Mutating a nanobody against a bacterial YCII-related domain-containing protein

The target is a bacterial YCII-related domain-containing protein: MQFLIFLYDATDAGAQERRARIRPDHLKRAEHFQHANHLLIGGALLNDAGDVIGSAAAIQFDTRAELDEWFNTDPYKLGNVWARMEVHNFRVAPHYNIQPIIKETH

The starting nanobody, numbered sequentially along its chain, is: EVQLVESGGRLVRTGGSLRLSCAASGSTSSIDILGWFRQAPGKEREVVALIFIDIDLIWHADFVKGRFTISRDNAKNTVYLQMNSLKPEDTAVYYCAAQTLRRVLFYWGQGTQVTVSS

The predicted pose of the binder on its target:
């Protein structure tokens, strides 16, 4: 199942500092999910002034429950960087050559 | 398959200490997260502490900060929860949990009962 998701940052005064501090851990985990073909594309969501206001991704899992568990265990969620996730069912266009989720070797 | 066996849950007095252990077996080299969750009667299961093995990150929930410490022994595939300054509200079944990159849903142990008397 493929999803298009928007992850909106918390808006309190400390939110930008938390994002900056937690970003290295978030990126390391995102890289693992990208290598396993879960995360298809990800990036910062920007306002018109170019400030970061959240994240957006195209991501794939076998079930919606796995998407929710991924969200709830992300360093940005645990560190109160992301306040909420907006989820859309999605179909990536055929020419993007999407690979199946990789099973880890035993 | 990952299999998890908890031990160490018992009755303790308020202010006491307790150490929980969890032995992981099966396909343990694929584990990305090891952790502890708890469930009190009539409440939802909640995360207590996590170790992100691949990114070397340790996280504790705010409600246990400074009182509980998660750790692991890589050689034994064992995760621990040191619980200090226990309160009656810490009374719950404590579950060991593991997540792999391919199976993002947690594997669960059977749980171990911790009861803190006033």
């Amino acid at each position: 199942m493929q999803f298009l998701i928007f992850l909106y940052d918390a808006t309190d005064a400390g939110a930008q500092e938390r994002r900056a501090r937690i970003r290295p851990d978030h990126l390391k985990r995102a890289e693992h999910f990208q290598h396993a073909n879960h995360l298809l594309i990800g990036g910062a969501l920007l306002n018109d002034a170019g400030d970061v206001i959240g994240s957006a991704a195209a991501i794939q899992f076998d079930t919606r429950a796995e998407l929710d568990e991924w969200f709830n265990t992300d360093p940005y969620k645990l560190g109160n960087v992301w306040a909420r996730m907006e989820v859309h069912n999605f179909r990536v266009a055929p020419h993007y050559n999407i690979q199946p989720i990789i099973k880890e070797t035993h | 398959e990952v299999q998890l066996v908890e031990s160490g849950g018992r009755l303790v007095r308020t202010g006491g200490s307790l150490r929980l252990s969890c032995a992981a077996s099966g396909s343990t080299s694929s584990i990305d997260i090891l952790g502890w969750f708890r469930q009190a009667p009539g409440k939802e299961r909640e995360v207590v502490a996590l170790i992100f093995i691949d990114i070397d990150l340790i996280w504790h929930a705010d409600f246990v900060k400074g009182r509980f410490t998660i750790s692991r022994d890589n050689a034994k595939n064992t995760v621990y929860l040191q619980m200090n300054s226990l309160k009656p509200e810490d009374t719950a079944v404590y579950y060991c949990a593991a997540q792999t990159l391919r199976r993002v849903l947690f594997y669960w142990g059977q749980g171990t009962q911790v009861t803190v008397s006033s």

Nothing here is measured in a lab: the structures are predictions, and each effect is judged by a computed score.

Q: In round 1, what do L101N, R102K and R103K do in the nanobody's CDR3 loop?

A: They are predicted to diminish binding greatly, so the starting design remains the template, the best design so far. Binder Leu101 lies against target His32, Phe33 and Ala36, with a backbone hydrogen bond to His38, whereas asparagine only grazes target Glu104. Neither lysine holds a contact. Losing the leucine's hydrophobic packing may explain part of the drop.

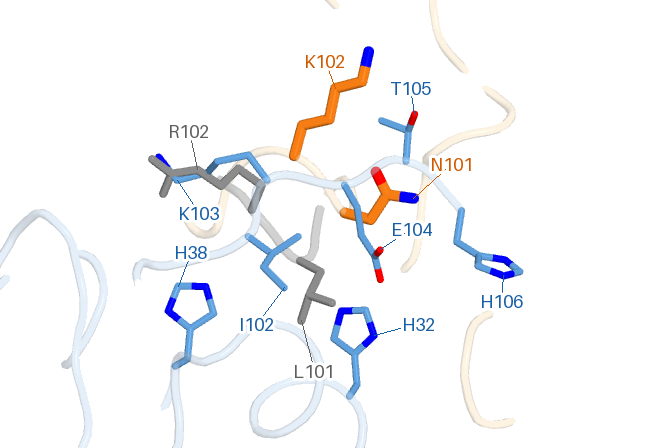
R102K and L101N, with old side chains gray, new ones orange, and target residues including His32, His38 and Lys103 blue. Dashes in these pictures mark polar contacts in a single prediction; the text goes by what most predictions agree on, which may be fewer bonds.

Q: Round 2 stays in CDR3 with R102G, V104I and F106N. What follows?

A: Binding is predicted to weaken sharply, and the variant cannot be placed reliably on the target. In the template, Val104 nestles among target Phe33, Phe61, Glu66, Glu69 and Trp70, while binder Phe106 covers target Glu69 and Thr73. Isoleucine might crowd the first site, and asparagine would cover less of the second.

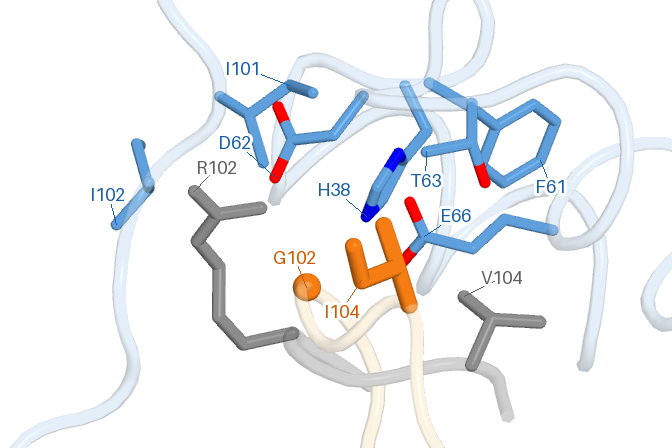
V104I and R102G, overlaid on the earlier pose near target His38, Phe61 and Glu66.

Q: How does round 3 fare with D32R in CDR1 and L101W in CDR3?

A: The pair is predicted to boost binding and becomes the template. Binder Asp32 had no stable contact, but arginine reaches target Phe33, despite the like charge of target Arg29 nearby. The tryptophan keeps target His32 and adds Thr105, giving up the leucine's other contacts. Greater reach may help, though the two mutations cannot be credited separately.

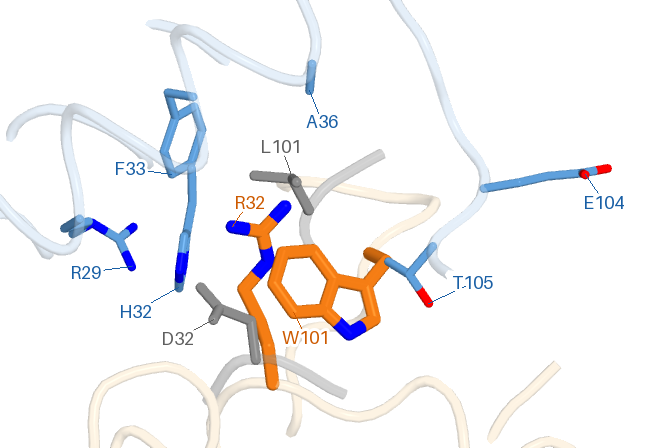
L101W and D32R beside target Arg29, His32, Phe33 and Thr105.

Q: What comes of Q99R, V104P and L105P, all in CDR3, in round 4?

A: They are expected to reduce affinity greatly, and no dependable pose emerges. Binder Val104 and Leu105 both rest on the target helix that carries Glu66. Proline restricts the backbone and removes its hydrogen bond donor, so consecutive prolines could distort this stretch.

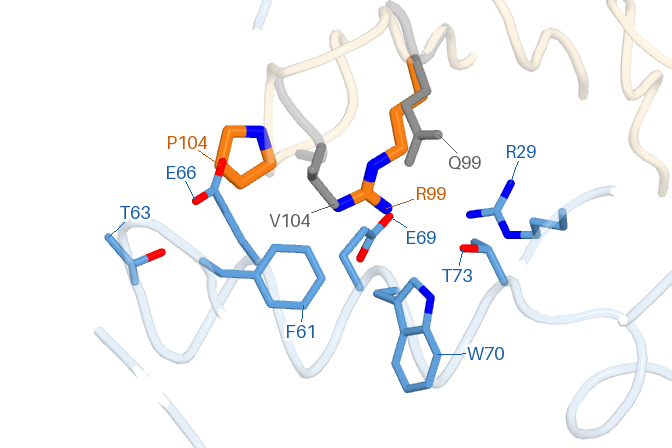
V104P and Q99R, overlaid on the earlier pose near target Arg29, Phe61 and Glu66.

Q: Round 5 combines R32I in CDR1 with R102G and V104P in CDR3. What is the effect?

A: The variant is inferior by the score. Binder Pro104 keeps target Phe61 and Glu66 but loses Glu69 and Trp70, and binder residue 32 moves from target Phe33 to His32. Hydrogen bonds appear from the glycine's backbone to target His38 and from binder Gln99 to target Arg29, apparently without making up for the lost packing.

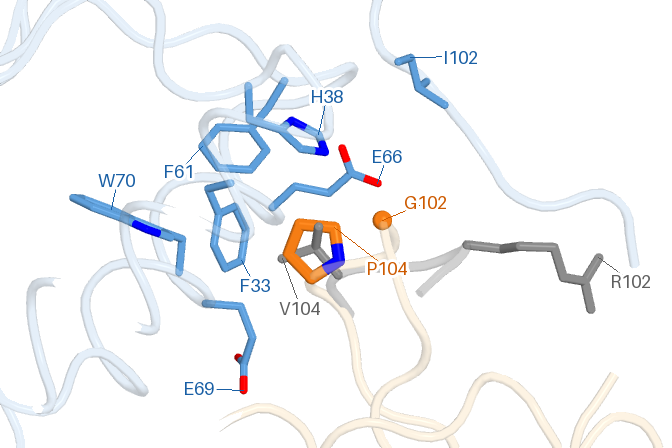
V104P and R102G with target His38, Phe61, Glu66 and Trp70.

Q: What do the CDR3 mutations Q99Y, W101P and V104P bring in round 6?

A: They are predicted to weaken binding greatly. The pose is too uncertain to read, but the tryptophan ring that met target His32 and Thr105 is gone, and the prolines may reshape the loop.

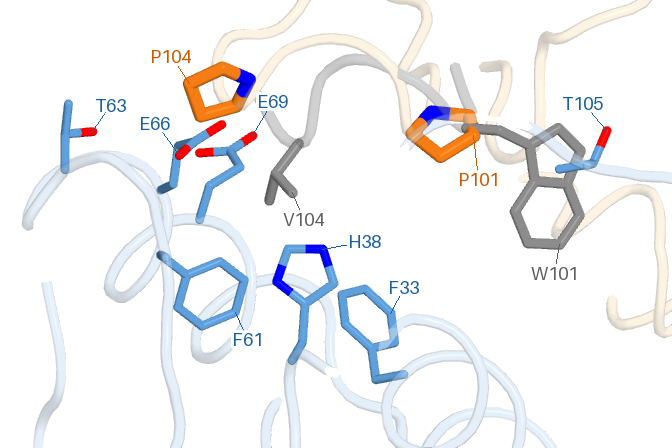
V104P and W101P, overlaid on the earlier pose near target Phe33, Phe61 and Thr105.

Q: In round 7, how do R32I and W101Y compare with the template?

A: They are far inferior by the score. The isoleucine only brushes target Arg29 and His32, without the arginine's hold on Phe33. The tyrosine keeps target His32 but not Thr105, and binder Ile55 loses target Arg29. Smaller side chains may fail to span this surface.

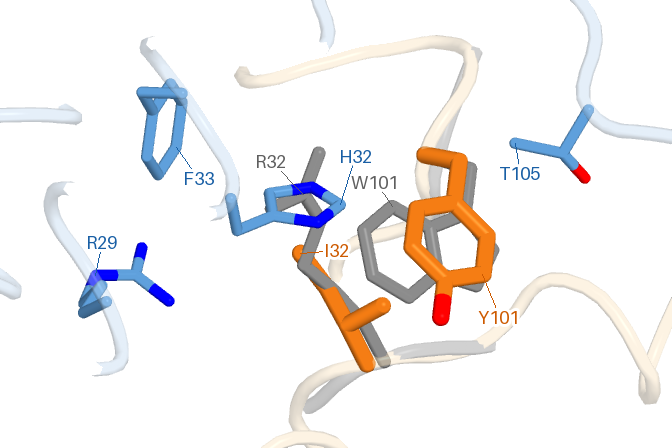
W101Y and R32I with target Arg29, His32, Phe33 and Thr105.

Q: Round 8 joins F52Y in CDR2 to V104Y and F106V in CDR3. What happens?

A: Affinity is expected to fall steeply, and the model finds no convincing placement. Tyrosine may be too bulky for the valine's niche beside target Phe61 and Trp70, while valine at binder position 106 offers less surface than phenylalanine.

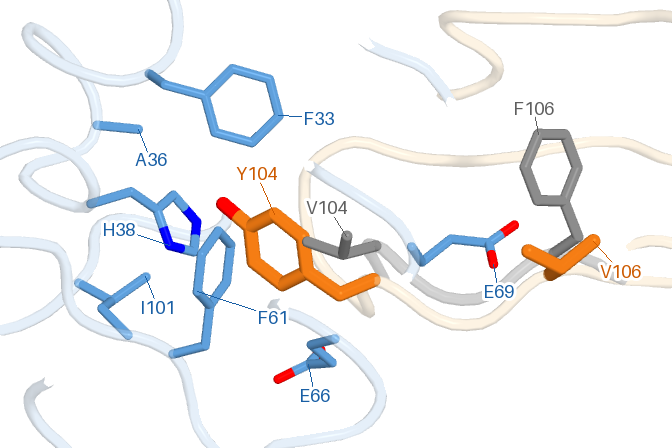
V104Y and F106V, overlaid on the earlier pose near target Phe33, Phe61 and Glu69.

Q: What about F52R and L57D, both in CDR2, in round 9?

A: They are predicted to diminish binding greatly. With no trustworthy pose, only the template offers clues: binder Phe52 lies against target Arg29, Thr73 and Leu78, and binder Leu57 against target Asp25. Each mutation could put a charge beside another of the same sign.

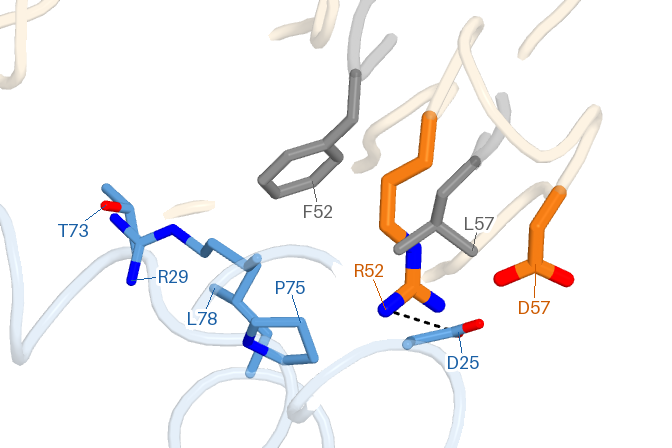
F52R and L57D with target Asp25, Arg29, Thr73 and Leu78.

Q: Round 10 pairs L57D with R102Y in CDR3. How does that go?

A: It is far inferior by the score, and its placement is unresolved. Binder Arg102 only skims target Lys103, so it has little contact to lose. Repulsion between the new aspartate and target Asp25 is plausible, although the tyrosine may contribute.

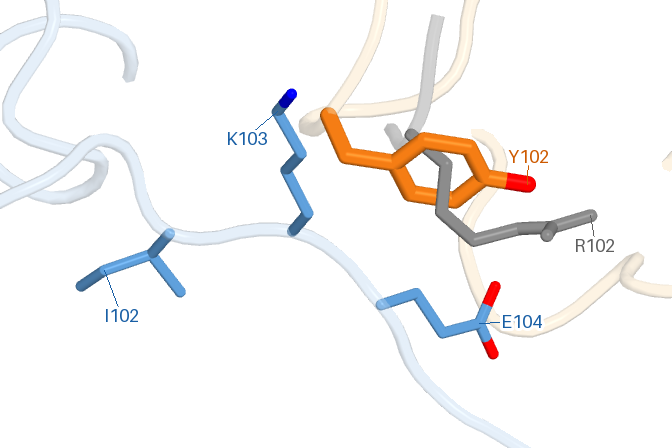
R102Y beside target Ile102, Lys103 and Glu104.

Q: In round 11, what results from F52Y with R102G?

A: Predicted binding is about unchanged, and the template stays. The tyrosine retains target Arg29 and Leu78 and exchanges packing against Thr73 for a hydrogen bond to its backbone. Glycine grazes target Lys103 as arginine did. Both mutations seem tolerated, unless their effects cancel.

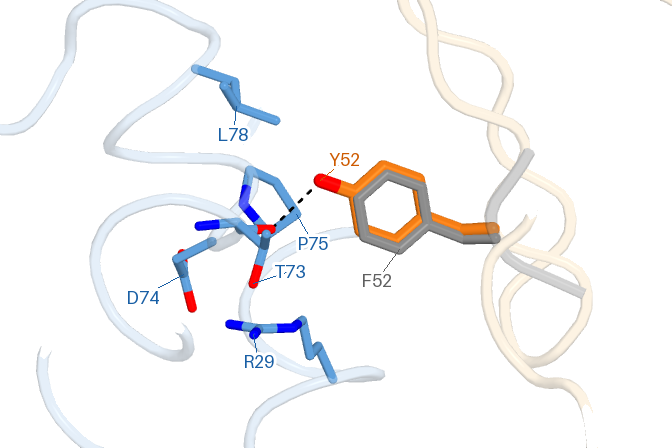
F52Y with target Arg29, Thr73 and Leu78.

Q: Round 12 makes L57K in CDR2 and W101Y in CDR3. Where does that lead?

A: The pair is expected to reduce affinity. The lysine forms a salt bridge with target Asp25, and binder Asp54 gains one with target Arg29. However, the tyrosine merely brushes target Glu104, where tryptophan lay against His32 and Thr105. That loss may outweigh the new charge pairs.

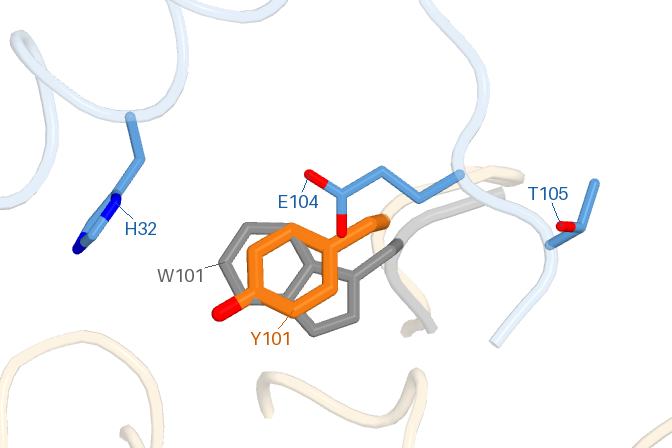
W101Y near target His32, Glu104 and Thr105.

Q: What do R32Y, F52H and V104K, one in each CDR, do in round 13?

A: Binding is predicted to weaken greatly. The tyrosine keeps target Phe33, but the histidine hydrogen bonds to the backbone of target Thr73 while losing Arg29 and Leu78. The lysine meets target His38 and Glu66, away from Phe61 and Trp70, suggesting that this aromatic niche suits a charge poorly.

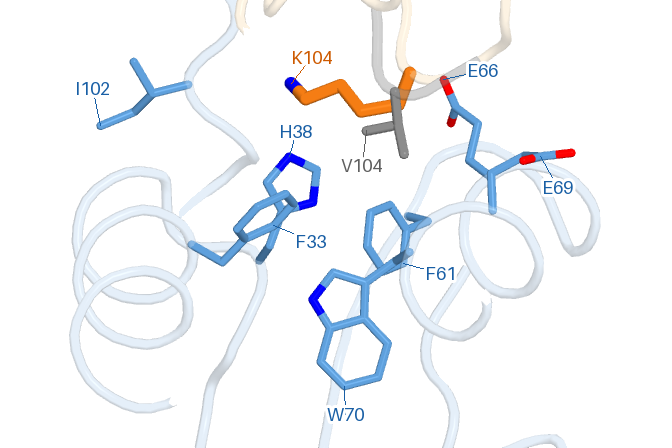
V104K among target His38, Phe61, Glu66 and Trp70.

Q: Round 14 also changes each CDR, with I33M, F52Y and R102T. What is the result?

A: The set is predicted to strengthen binding and becomes the template. The tyrosine hydrogen bonds to target Arg29, leaving Thr73 and Leu78, and the threonine settles against target Lys103. The methionine, like the isoleucine before it, has no lasting contact, so its role is unexplained.

Elsewhere, binder Arg32 gains a hydrogen bond to target His32, and framework Val47 reaches target Leu78. Binder Ile55 loses target Lys28 and Arg29, and binder Val104 loses target Glu69. The gain may reflect a shift of the whole interface.

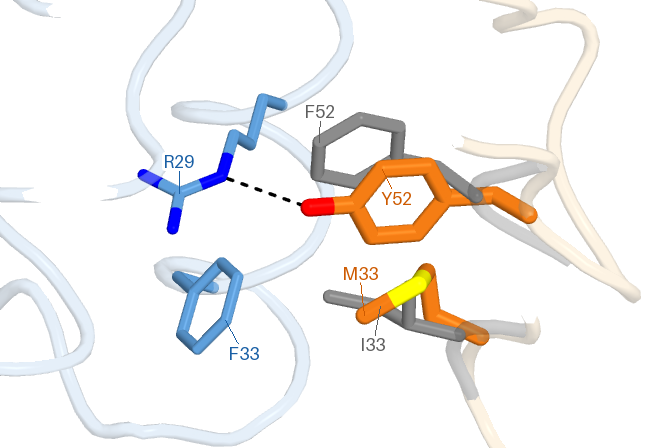
F52Y and I33M near target Arg29 and Phe33, with the old binder overlaid on the new pose.

Q: In round 15, how do Y52K in CDR2 and T102A in CDR3 fare?

A: They are far inferior by the score, with no reliable pose. Lysine would replace the tyrosine's hydrogen bond to target Arg29 with a like charge, and alanine offers target Lys103 less surface than threonine.

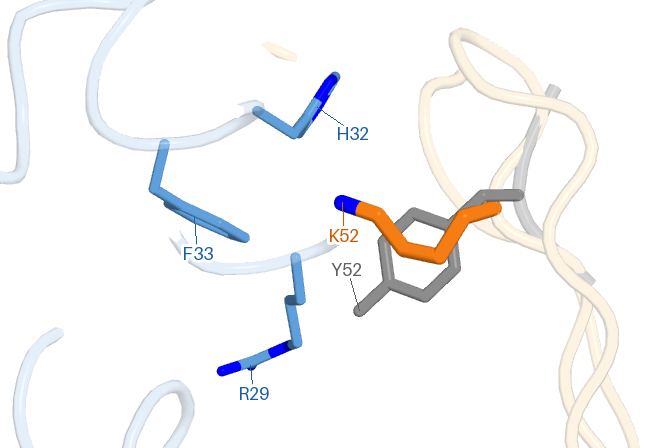
Y52K, overlaid on the earlier pose near target Arg29, His32 and Phe33.

Q: Round 16 puts Y52R, D56K and I58V into CDR2. What is their effect?

A: They are expected to reduce affinity sharply, and the complex is uncertain. In the template, Asp56 forms a salt bridge with target Lys28, while binder Ile58 has no regular partner. New positive charges facing target Lys28 and Arg29 are the likeliest problem.

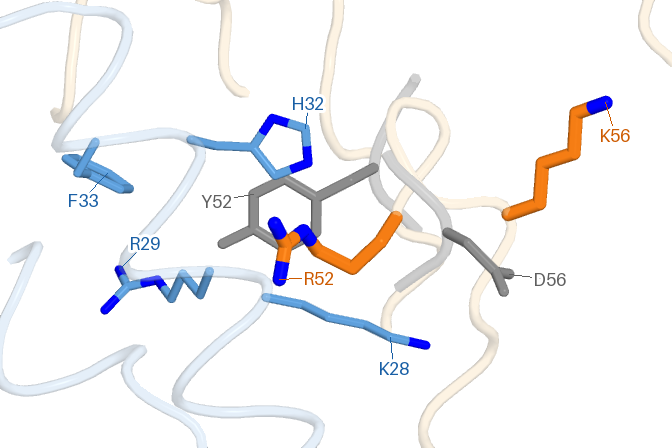
Y52R and D56K with target Lys28, Arg29 and His32.

Q: What follows from W59V in CDR2 with Q99F and W101S in CDR3, in round 17?

A: Binding is predicted to diminish greatly. Binder Trp59 covers target Ile22, Pro75, Leu78 and Gly79, of which valine keeps only Leu78. Binder Trp101 by now spans target His32, Ala36 and Ile102 through Thr105, whereas serine just hydrogen bonds to the backbone of Glu104. The phenylalanine hardly reaches target Thr73. The small side chains probably cannot replace such broad rings.

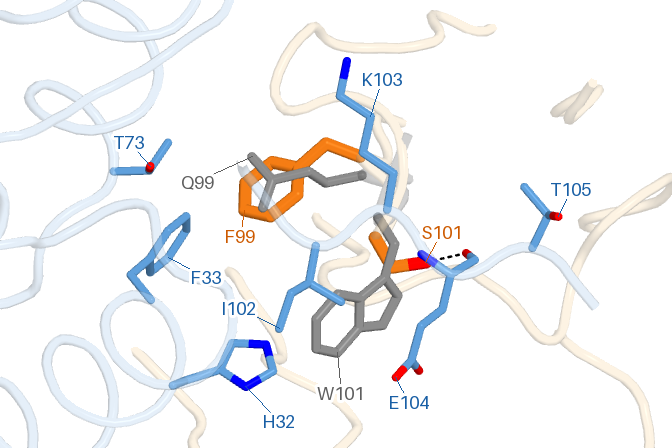
W101S and Q99F with target His32, Thr73, Glu104 and Thr105.

Q: Round 18 makes S29N in CDR1 and L105F in CDR3. How does it compare?

A: It is far inferior by the score and yields no credible pose. Binder Ser29 only grazes target Thr105, while binder Leu105 sits against target Ala65 and Glu66. A rigid ring may fit that helix poorly, but the contacts do not settle the cause.

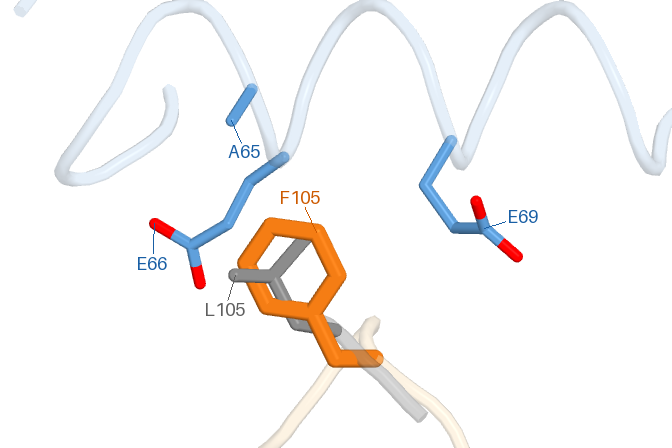
L105F beside target Ala65, Glu66 and Glu69.

The best design is the template from round 14, which carries D32R, I33M, F52Y, L101W and R102T. Together these are expected to enhance affinity greatly over the start, and the interface is modelled with confidence.

Its sequence is: EVQLVESGGRLVRTGGSLRLSCAASGSTSSIRMLGWFRQAPGKEREVVALIYIDIDLIWHADFVKGRFTISRDNAKNTVYLQMNSLKPEDTAVYYCAAQTWTRVLFYWGQGTQVTVSS

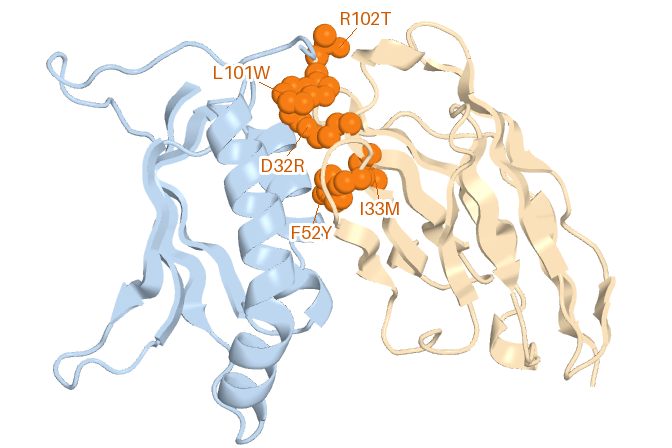
The whole final complex, with the target pale blue, the binder pale orange and side chains that differ from the start as orange spheres.

Every round changes several residues, so what this target wants at any one position is an inference. The predictions favor broad aromatic contact: tryptophan at binder position 101, between target His32 and the loop from Ile102 to Thr105, and tryptophan at 59, over target Pro75 and Leu78. They favor keeping the binder's compact, hydrophobic Val104 beside target Phe61, with its Leu105 and Phe106 along the target helix from Ala65 to Thr73.

Along the target helix from Asp25 to Phe33, the predictions favor binder Arg32 against target His32 and Phe33, tyrosine or phenylalanine at 52 against target Arg29, aspartate at 56 opposite target Lys28, and leucine at 57. Binder position 102 appears more permissive, with threonine in the best design.

They disfavor designs with positive charges at binder positions 52 or 56, aspartate at 57, prolines in the contacting stretch of CDR3, bulky or charged residues at 104, or smaller replacements for either tryptophan. In these models, a new hydrogen bond or salt bridge seldom makes up for lost packing.